# Reading a binder for ThuA, swap by swap

The target is the trehalose utilization protein ThuA from a Poribacteria bacterium.

Target sequence: MEGNNDIQVIAWSEFTEPESVYPTGIHGCLADHLNSCQGVTASVSSIEDPDQGVSEEQLESADVLIWFGHVKHGDVADTSVERIVKYVKENGLGFLGLHSTHFARPFKALMETECSFRAYVENGTKGDIKVVAPDHPIAAGVSDFTIPRVEWYGEPYAVPKAETVVLAGVYDNYTELTRDGLAWTVENGRVFYLRPGHETFPIYHMPEVKKIVENAVRWLAKAT

Starting binder sequence: MIRTFEELIEFIEEQGDEDEEEHLDIVRNSDVGSVVTLDFGDLELLVVHKEDDEVIVQIFDYSR

Backbone model:
Amino acid sequence: MEGNNDIQVIAWSEFTEPESVYPTGIHGCLADHLNSCQGVTASVSSIEDPDQGVSEEQLESADVLIWFGHVKHGDVADTSVERIVKYVKENGLGFLGLHSTHFARPFKALMETECSFRAYVENGTKGDIKVVAPDHPIAAGVSDFTIPRVEWYGEPYAVPKAETVVLAGVYDNYTELTRDGLAWTVENGRVFYLRPGHETFPIYHMPEVKKIVENAVRWLAKAT
Amino acid sequence: MIRTFEELIEFIEEQGDEDEEEHLDIVRNSDVGSVVTLDFGDLELLVVHKEDDEVIVQIFDYSR
């Protein structure tokens, strides 16, 4: 990697996803895709790694941190949270929060709100994902698409007003619109939240979702 | 509750802000099934226009 000008990504997961759906975790799935993208290099880390996978050395070398948290939110140490927040706010580290990361300690600290949702349907439903901000870099080459099965979170999400609502969801079994892709600037760093997901549904294998993640990485790294 | 296109137009007119004409243009020209945003500052709407003058509206109040 010496002399490499690639966007450096750390894809982090608790790594509790079922092997039958994500044999290398959601973070491995996304890192494999990102490593196939021009100008991007991705590595994986997890909560079981030294410094919970977010050491000073790792965050100093990264342009973007992708976070998938689910059932171990309370296990993330104060020092890990403080380090992530510092690097985002001061060093301009980009932060991508995936799905259940809405409740993750680093995300809540960056948002400075509860980040809760009104309701959820975990068993999943069909979701129609709509591009709301077609001119935003994250939406580049993205058209409306359908996720056959996705966990639904009900509005209002207790997050601050986003700089941009990039994506919205329309769900068959619910008459509500949801904010499914939200972009903020938090001091020197960019933050994106991608709501569609679930650790047992193959959503992150979808080409449309992978395209959004690639675009988000580029925007979060300030390359777009 | 906003459930019809007419009710949405009334809501936009009741805000009476500088962007009223822009908001009206957005909703009048949106395709069935497309989602658009209307930004009133402390209020933000996500709107989809459905068939038969029906709309789905989600309102976000950032004043608190």
């Amino acid at each position: 990697m010496e002399g490499n000008n690639d966007i450096q990504v750390i894809a982090w997961s608790e790594f509790t996803e079922p092997e039958s759906v994500y044999p290398t975790g959601i973070h491995g799935c996304l890192a494999d895709h990102l490593n196939s993208c021009q100008g991007v290099t991705a590595s994986v880390s997890s909560i079981e790694d030294p410094d919970q996978g977010v050491s000073e050395e790792q965050l100093e070398s990264a342009d973007v941190l992708i976070w998938f948290g689910h059932v171990k939110h309370g296990d993330v140490a104060d020092t890990s949270v403080e380090r992530i927040v510092k690097y985002v706010k001061e060093n301009g580290l980009g932060f991508l929060g995936l799905h259940s990361t809405h409740f993750a300690r680093p995300f809540k600290a960056l948002m400075e709100t509860e980040c809760s949702f009104r309701a959820y349907v975990e068993n999943g439903t069909k979701g129609d994902i709509k591009v709301v901000a077609p001119d935003h870099p994250i939406a580049a080459g993205v058209s409306d698409f359908t996720i056959p099965r996705v966990e639904w979170y009900g509005e209002p999400y207790a997050v601050p007003k986003a700089e941009t609502v990039v994506l919205a969801g329309v769900y068959d079994n619910y008459t509500e619109l949801t904010r499914d892709g939200l972009a903020w600037t938090v001091e020197n760093g960019r933050v994106f939240y991608l709501r569609p997901g679930h650790e047992t549904f193959p959503i992150y294998h979808m080409p449309e979702v992978k395209k959004i993640v690639e675009n988000a990485v580029r925007w979060l790294a300030k390359a777009t | 509750m906003i459930r019809t296109f007419e009710e949405l137009i009334e809501f936009i007119e009741e805000q009476g802000d500088e962007d009223e004409e822009e908001h009206l243009d957005i909703v009048r020209n949106s395709d069935v099934g497309s989602v658009v945003t209307l930004d009133f500052g402390d209020l933000e709407l996500l709107v989809v226009h459905k068939e038969d003058d029906e709309v789905i509206v989600q309102i976000f109040d950032y004043s608190r």

Everything here, from the structures to the effects on binding, is a computer prediction; none of it has been measured in a laboratory.

## The facing strands: V47 and T37

Q: The first parent is the starting design. Its V47, on strand 2, only grazes the target's L177. Rate V47F as positive, negative or null for affinity.

A: Null, most likely; the predicted binding is about the same, and the parent stays as it was. F47 still only grazes L177, while the binder's neighboring L46 loses its own contact there. The larger aromatic ring probably adds little because it finds no new partner.

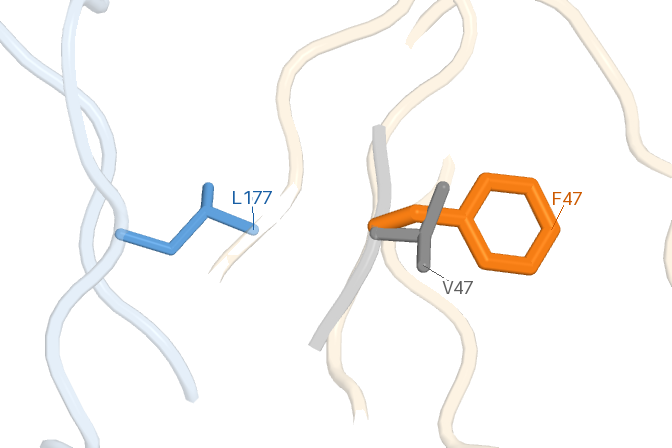
Close-up of V47F near the target's L177, with the old side chain gray, the new one orange and the target blue. The close-ups each come from a single predicted structure, whose polar contacts are dashed; the text goes by what most predictions agree on, which may be fewer bonds.

Q: On strand 1, the binder's T37 rests against the target's V132. Statement: T37F would impair recognition of the target. True?

A: Not true; predicted recognition stays about steady, and the parent is kept. F37 holds V132 and adds the target's V165. Elsewhere, the binder's E44 forms a salt bridge with the target's K161 and L46 reaches A168, but V35 lets go of A168 and Y62 of P160. These gains and losses may roughly cancel.

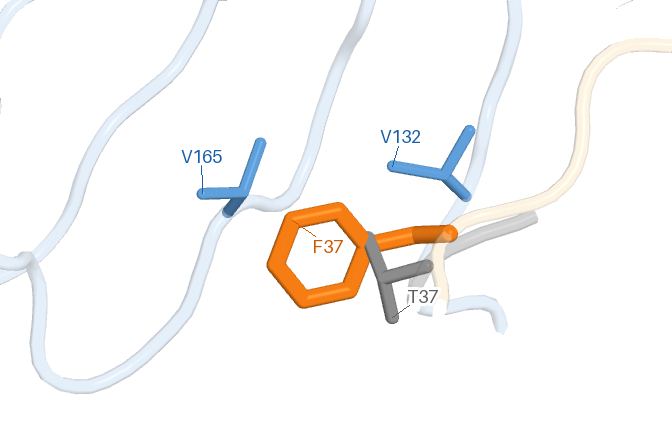
Close-up of T37F with the target's V132 and V165.

## The loop and the greasy middle: G41, L46, V48 and F60

Q: This step makes four swaps at once. In the parent, G41's backbone hydrogen-bonds to the target's K161, L46 sits against L177, Q58 grazes E155, E176 and L177, and F60 contacts E155 and R179. Is G41Y + L46R + Q58Y + F60Y expected to increase the affinity of the binder for the target?

A: No; a large decrease is predicted, and the parent stays. The model no longer places the binder with confidence, so the new contacts can't be read. R46 would bring a charge to a greasy spot, which may contribute, but the four swaps can't be told apart.

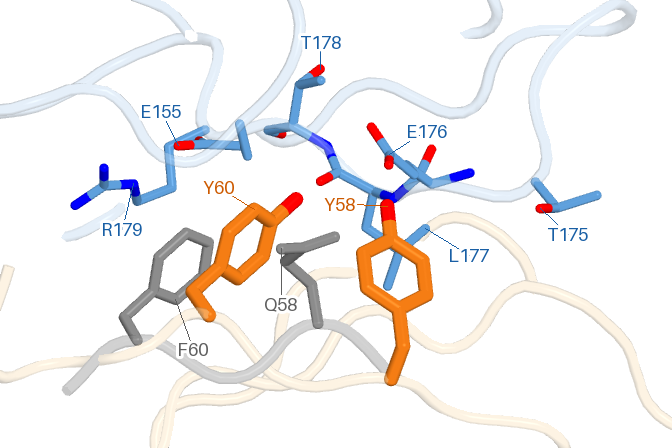
Close-up of Q58Y and F60Y, laid onto the earlier design's pose, with the target's E155, T175, E176, L177, T178 and R179.

Q: Now one swap at strand 2, where the binder's L46 touches the target's L177. Will L46E let the binder engage the target more strongly?

A: No, far less strongly, by prediction, and the parent is unchanged. This single swap is enough to cost the model its confident placement. A negative charge is probably a poor replacement for a greasy side chain beside L177.

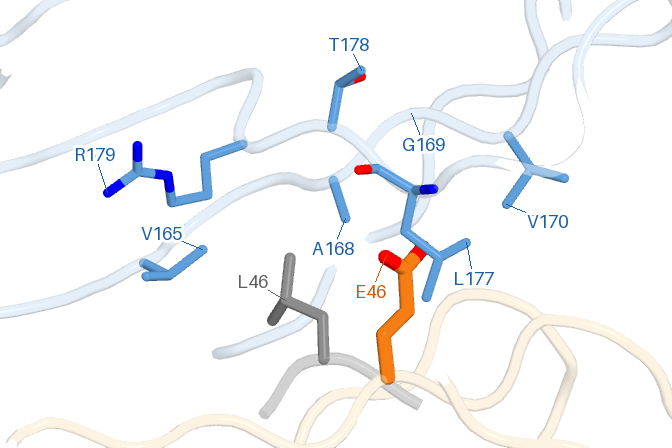
Close-up of L46E, laid onto the earlier design's pose, with the target's V165, A168, G169, V170, L177, T178 and R179.

Q: Four more swaps go in together. The binder's V35 touches the target's K130, V132 and A168; G41's backbone bonds to K161; V48 touches L177; F60 contacts E155 and R179. Should I prioritize V35F + G41W + V48E + F60E when choosing which binders to make?

A: No, deprioritize it; predicted binding falls sharply, and the parent remains. Again the binding position is too uncertain to list contacts. E48 would put a charge where the parent has a greasy contact with L177, a plausible problem, though nothing here isolates it.

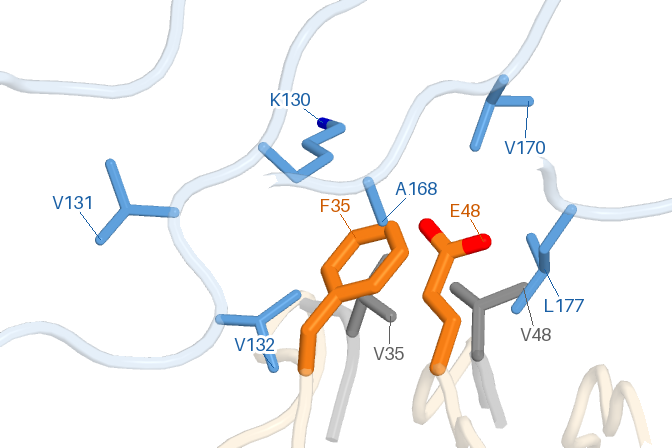
Close-up of V35F and V48E with the target's K130, V131, V132, A168, V170 and L177.

Q: In the next step, the binder's G33 starts with a backbone hydrogen bond to the target's K130. E44 grazes K161 and V165, V48 touches L177, and Q58 grazes E155, E176 and L177. Rate G33P + E44Q + V48I + Q58R as positive, negative or null for affinity.

A: Negative, most likely, and by a wide margin; the parent stays. I48 does gain the target's V170 and Y174, and the binder's K50 and I56 also reach Y174. But P33 keeps no lasting contact, V35 loses A168, and R58 lies near the target's R118. That pairing of like charges may hurt, though the swaps come as a group.

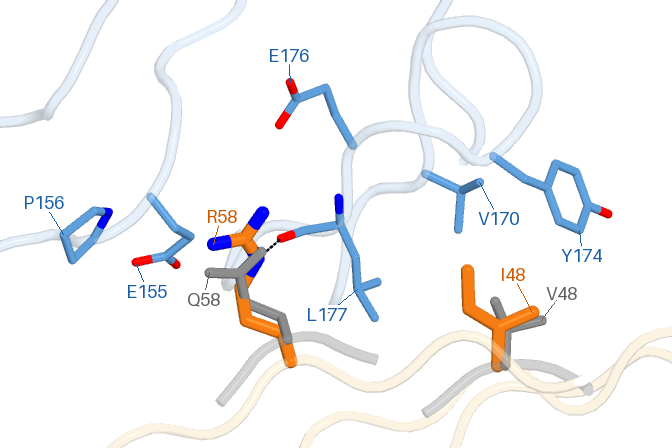
Close-up of Q58R and V48I with the target's E155, P156, V170, Y174, E176 and L177.

## The Y62 corner and its neighbors

Q: Near the binder's end, Y62 touches the target's P160 and K161 and hydrogen-bonds to R179. Statement: Y62Q would impair recognition of the target. True?

A: True, recognition is predicted to be badly impaired, so Y62 stays in the parent. Q62 keeps only K161. With no aromatic ring and no bond to R179, glutamine is probably too poor a stand-in for tyrosine.

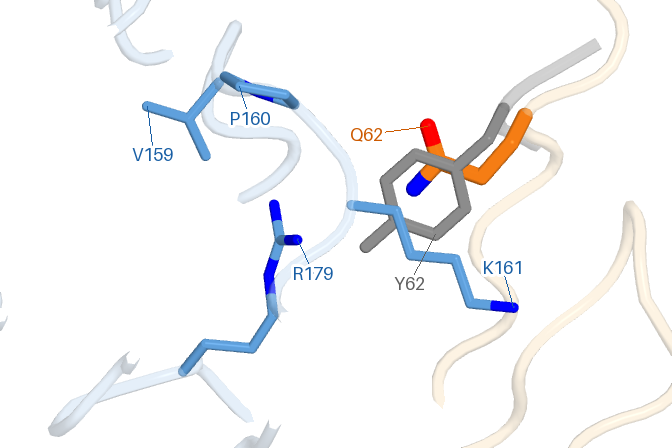
Close-up of Y62Q with the target's V159, P160, K161 and R179.

Q: Back on strand 2, the binder's V48 touches the target's L177. Is V48L expected to increase the affinity of the binder for the target?

A: Yes, an increase is predicted, and V48L is carried into the new parent. L48 keeps L177 and also reaches V170. Leucine's larger greasy side chain probably makes fuller use of this greasy surface.

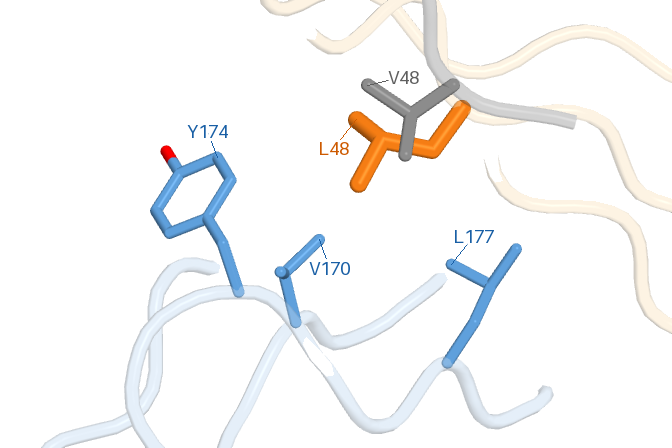
Close-up of V48L with the target's V170, Y174 and L177.

Q: With L48 in place, T37 still touches the target's V132. Will T37F let the binder engage the target more strongly in this new setting?

A: No, about as strongly, by prediction; the parent keeps T37. F37 again adds V165, E44 again pairs with K161, and L46 gains A168. In exchange, L48 gives up V170 and Y62 gives up P160. As before, the wider greasy contact is probably offset by losses elsewhere.

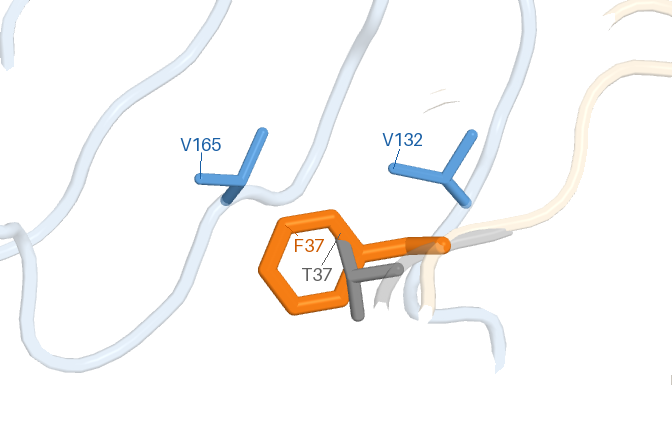
Close-up of T37F, in the parent that carries L48, with the target's V132 and V165.

Q: The binder's Y62 still touches P160 and K161 and hydrogen-bonds to the target's R179. Should I prioritize Y62N when choosing which binders to make?

A: No, deprioritize it; predicted binding falls, and the parent is unchanged. N62 touches K161 alone. Like glutamine, asparagine lacks the ring and shows no bond to R179, which probably explains the loss. The contacts don't explain why this drop is smaller than the one for Y62Q.

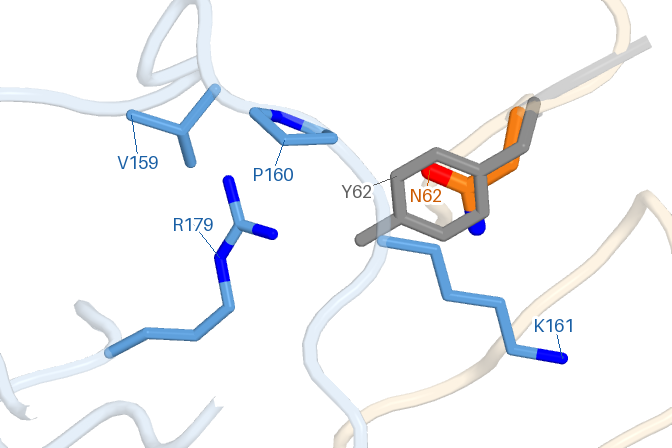
Close-up of Y62N with the target's V159, P160, K161 and R179.

## Strand 3 around F60

Q: Four swaps are combined here. The binder's V36 grazes the target's V132, T37 rests on V132, G41's backbone bonds to K161, and F60 contacts E155 and R179. Rate V36I + T37S + G41M + F60W as positive, negative or null for affinity.

A: Negative, most likely, with a large predicted loss; the parent stays. The model is unsure where this binder sits, so no new contacts can be trusted. Nothing here shows which swap matters most.

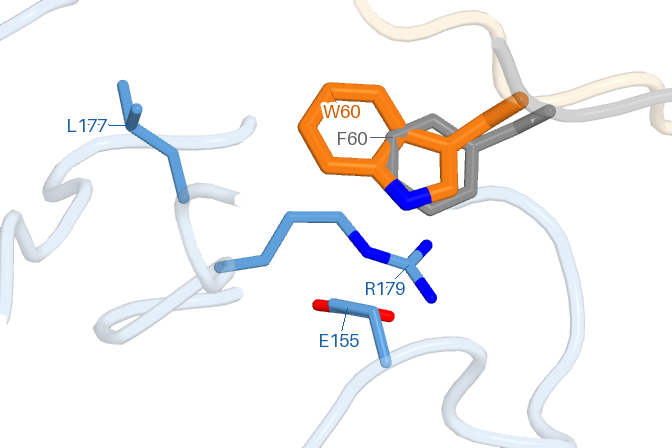
Close-up of F60W with the target's E155, L177 and R179.

Q: Next, F60 is changed alone, from its place against the target's E155 and R179. Statement: F60M would impair recognition of the target. True?

A: True, predicted recognition is strongly impaired, and F60 stays in the parent. The placement becomes uncertain from this one swap. Methionine is also greasy, so loss of the aromatic ring is one possible cause, but the contacts don't settle it.

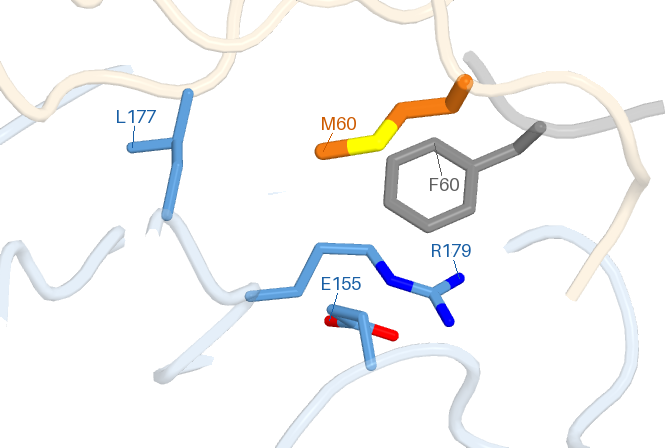
Close-up of F60M, laid onto the earlier design's pose, with the target's E155, L177 and R179.

Q: In this step, E18 has no lasting contact with the target, T37 touches V132, I56 grazes Y174 and L177, and F60 contacts E155 and R179. Is E18P + T37F + I56V + F60I expected to increase the affinity of the binder for the target?

A: Yes, an increase is predicted, and all four swaps join V48L in the new parent. F37 spans V132 and V165, V56 settles on L177, and I60 keeps R179 but not E155. P18 still touches nothing. Nearby, E44 contacts K161, and L46 adds A168 and T178, while Y62 drops P160. Better greasy contact may help, but the gain belongs to the group: T37F alone was neutral twice.

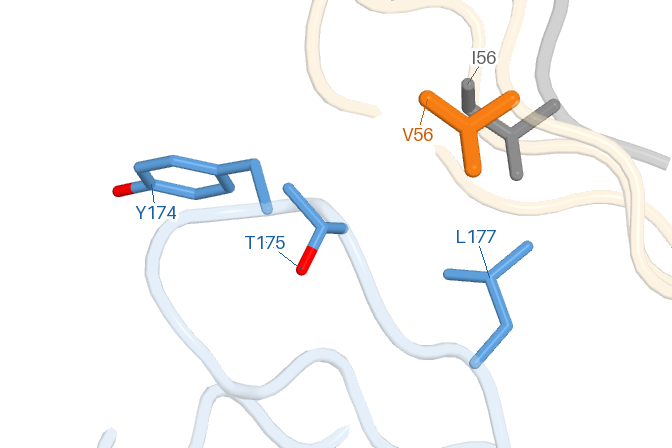
Close-up of I56V with the target's Y174, T175 and L177.

## Across the whole sheet

Q: In the new parent, G33's backbone bonds to the target's K130, E44 touches K161, Q58 touches E155 and L177, and Y62 touches K161 and hydrogen-bonds to R179. Will G33A + E44K + Q58R + Y62V let the binder engage the target more strongly?

A: No, far less strongly, by prediction, and the parent holds. No reliable placement emerges. K44 would face the target's K161 with the same charge, which is one likely difficulty among four inseparable swaps.

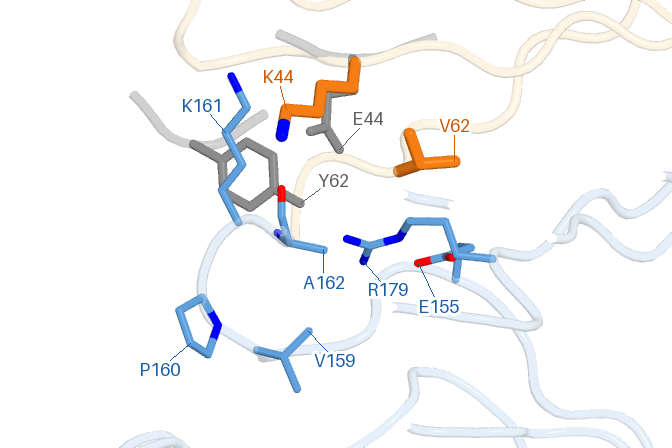
Close-up of Y62V and E44K, laid onto the earlier design's pose, with the target's E155, V159, P160, K161, A162 and R179.

Q: The binder's G33 still bonds through its backbone to K130, F37 touches the target's V132 and V165, E44 touches K161, and V57 grazes L177. Should I prioritize G33A + F37L + E44M + V57T when choosing which binders to make?

A: No, deprioritize it; predicted binding falls sharply, and the parent stays. With the placement uncertain, the new contacts are unknown. M44 removes a negative charge near the positive K161, a possible cost, but no swap is tested alone.

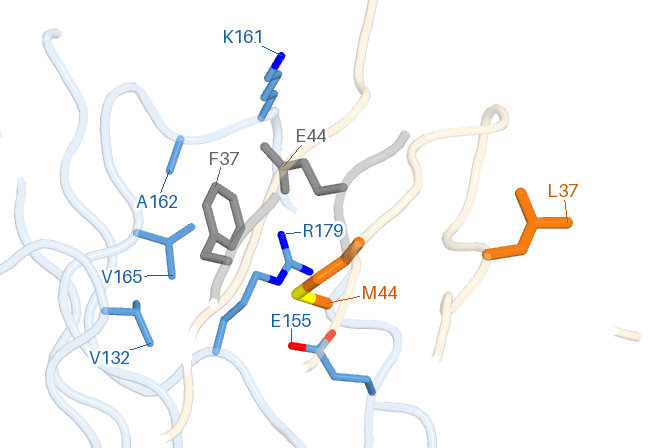
Close-up of F37L and E44M, laid onto the earlier design's pose, with the target's V132, E155, K161, A162, V165 and R179.

Q: Here V35 touches the target's K130 and V132, L48 touches Y174 and L177, Q58 touches E155 and L177, and Y62 touches K161 and hydrogen-bonds to R179. Rate V35L + L48V + Q58Y + Y62R as positive, negative or null for affinity.

A: Negative, most likely, and strongly so; the parent is kept. V48 and Y58 hold the same partners as before. L35 swaps V132 for A168 and V170, and L46 loses A168. R62 still touches K161 but lies near R179, where like charges probably repel.

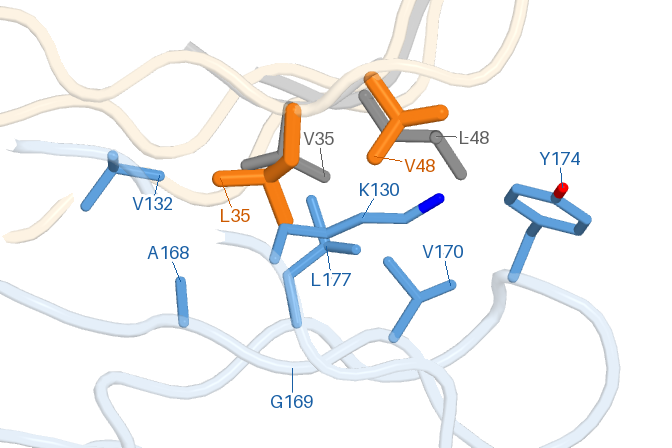
Close-up of V35L and L48V with the target's K130, V132, A168, G169, V170, Y174 and L177.

Q: The binder's D39 forms a salt bridge with the target's K161. L46 touches A168, L177, T178 and R179; Q58 touches E155 and L177; Y62 touches K161 and hydrogen-bonds to R179. Statement: D39E + L46T + Q58E + Y62Q would impair recognition of the target. True?

A: True, a severe loss is predicted, and the parent stands. The binder settles in a different position, where E39 meets S116 and R118 and the other three swapped residues have no lasting contact. T46 is smaller and more polar than leucine, which may weaken the original greasy grip, but the cause can't be pinned to one swap.

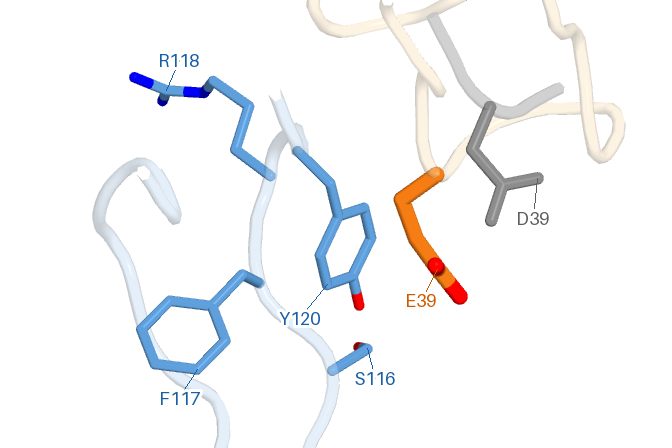
Close-up of D39E, with the old binder laid onto the new pose, showing the target's S116, F117, R118 and Y120.

The best design overall is therefore the last parent, carrying V48L, E18P, T37F, I56V and F60I. It is predicted to bind far better than the starting design, through an interface modelled with confidence.

Final binder sequence: MIRTFEELIEFIEEQGDPDEEEHLDIVRNSDVGSVVFLDFGDLELLVLHKEDDEVVVQIIDYSR

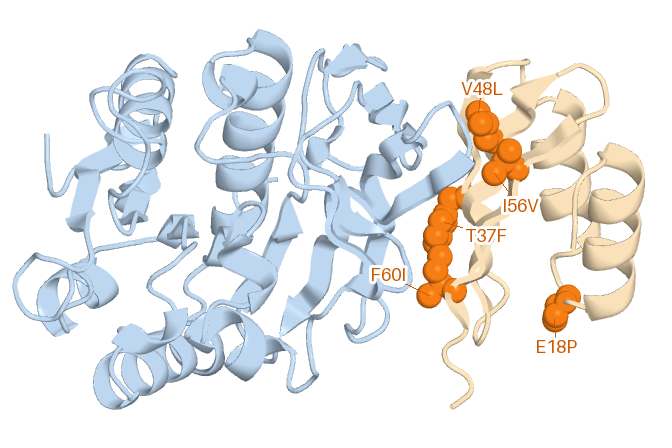
The whole final complex, target pale blue and binder pale orange, with the side chains that differ from the start as orange spheres.

## What this target wants from a binder

The predictions favor a greasy center. The binder's L46 and L48 cover the target's A168, Y174 and L177, with V56 beside them. L46 should stay greasy: a charge there is costly even alone. At position 48, leucine beats valine in the one direct test.

On strand 1, V35 and F37 suit the target's V132, with F37 also reaching V165. Phenylalanine at 37 is neutral alone, yet sits well within the best design. Position 60 is harder to read: methionine fails alone in place of phenylalanine, while isoleucine appears in a successful group.

Around the target's K161, the predictions favor keeping the acids D39 and E44, although their replacements were tried only in groups. Y62 has firmer support: glutamine and asparagine both weaken predicted binding when tested alone, and both lack its bond to R179.

G33 and G41 offer backbone bonds to K130 and K161. Every group that changes either one fares far worse, so keeping both glycines is the cautious choice, as is keeping Q58. Best avoided are charges in the greasy center and added positive charge near the target's R118, K161 or R179.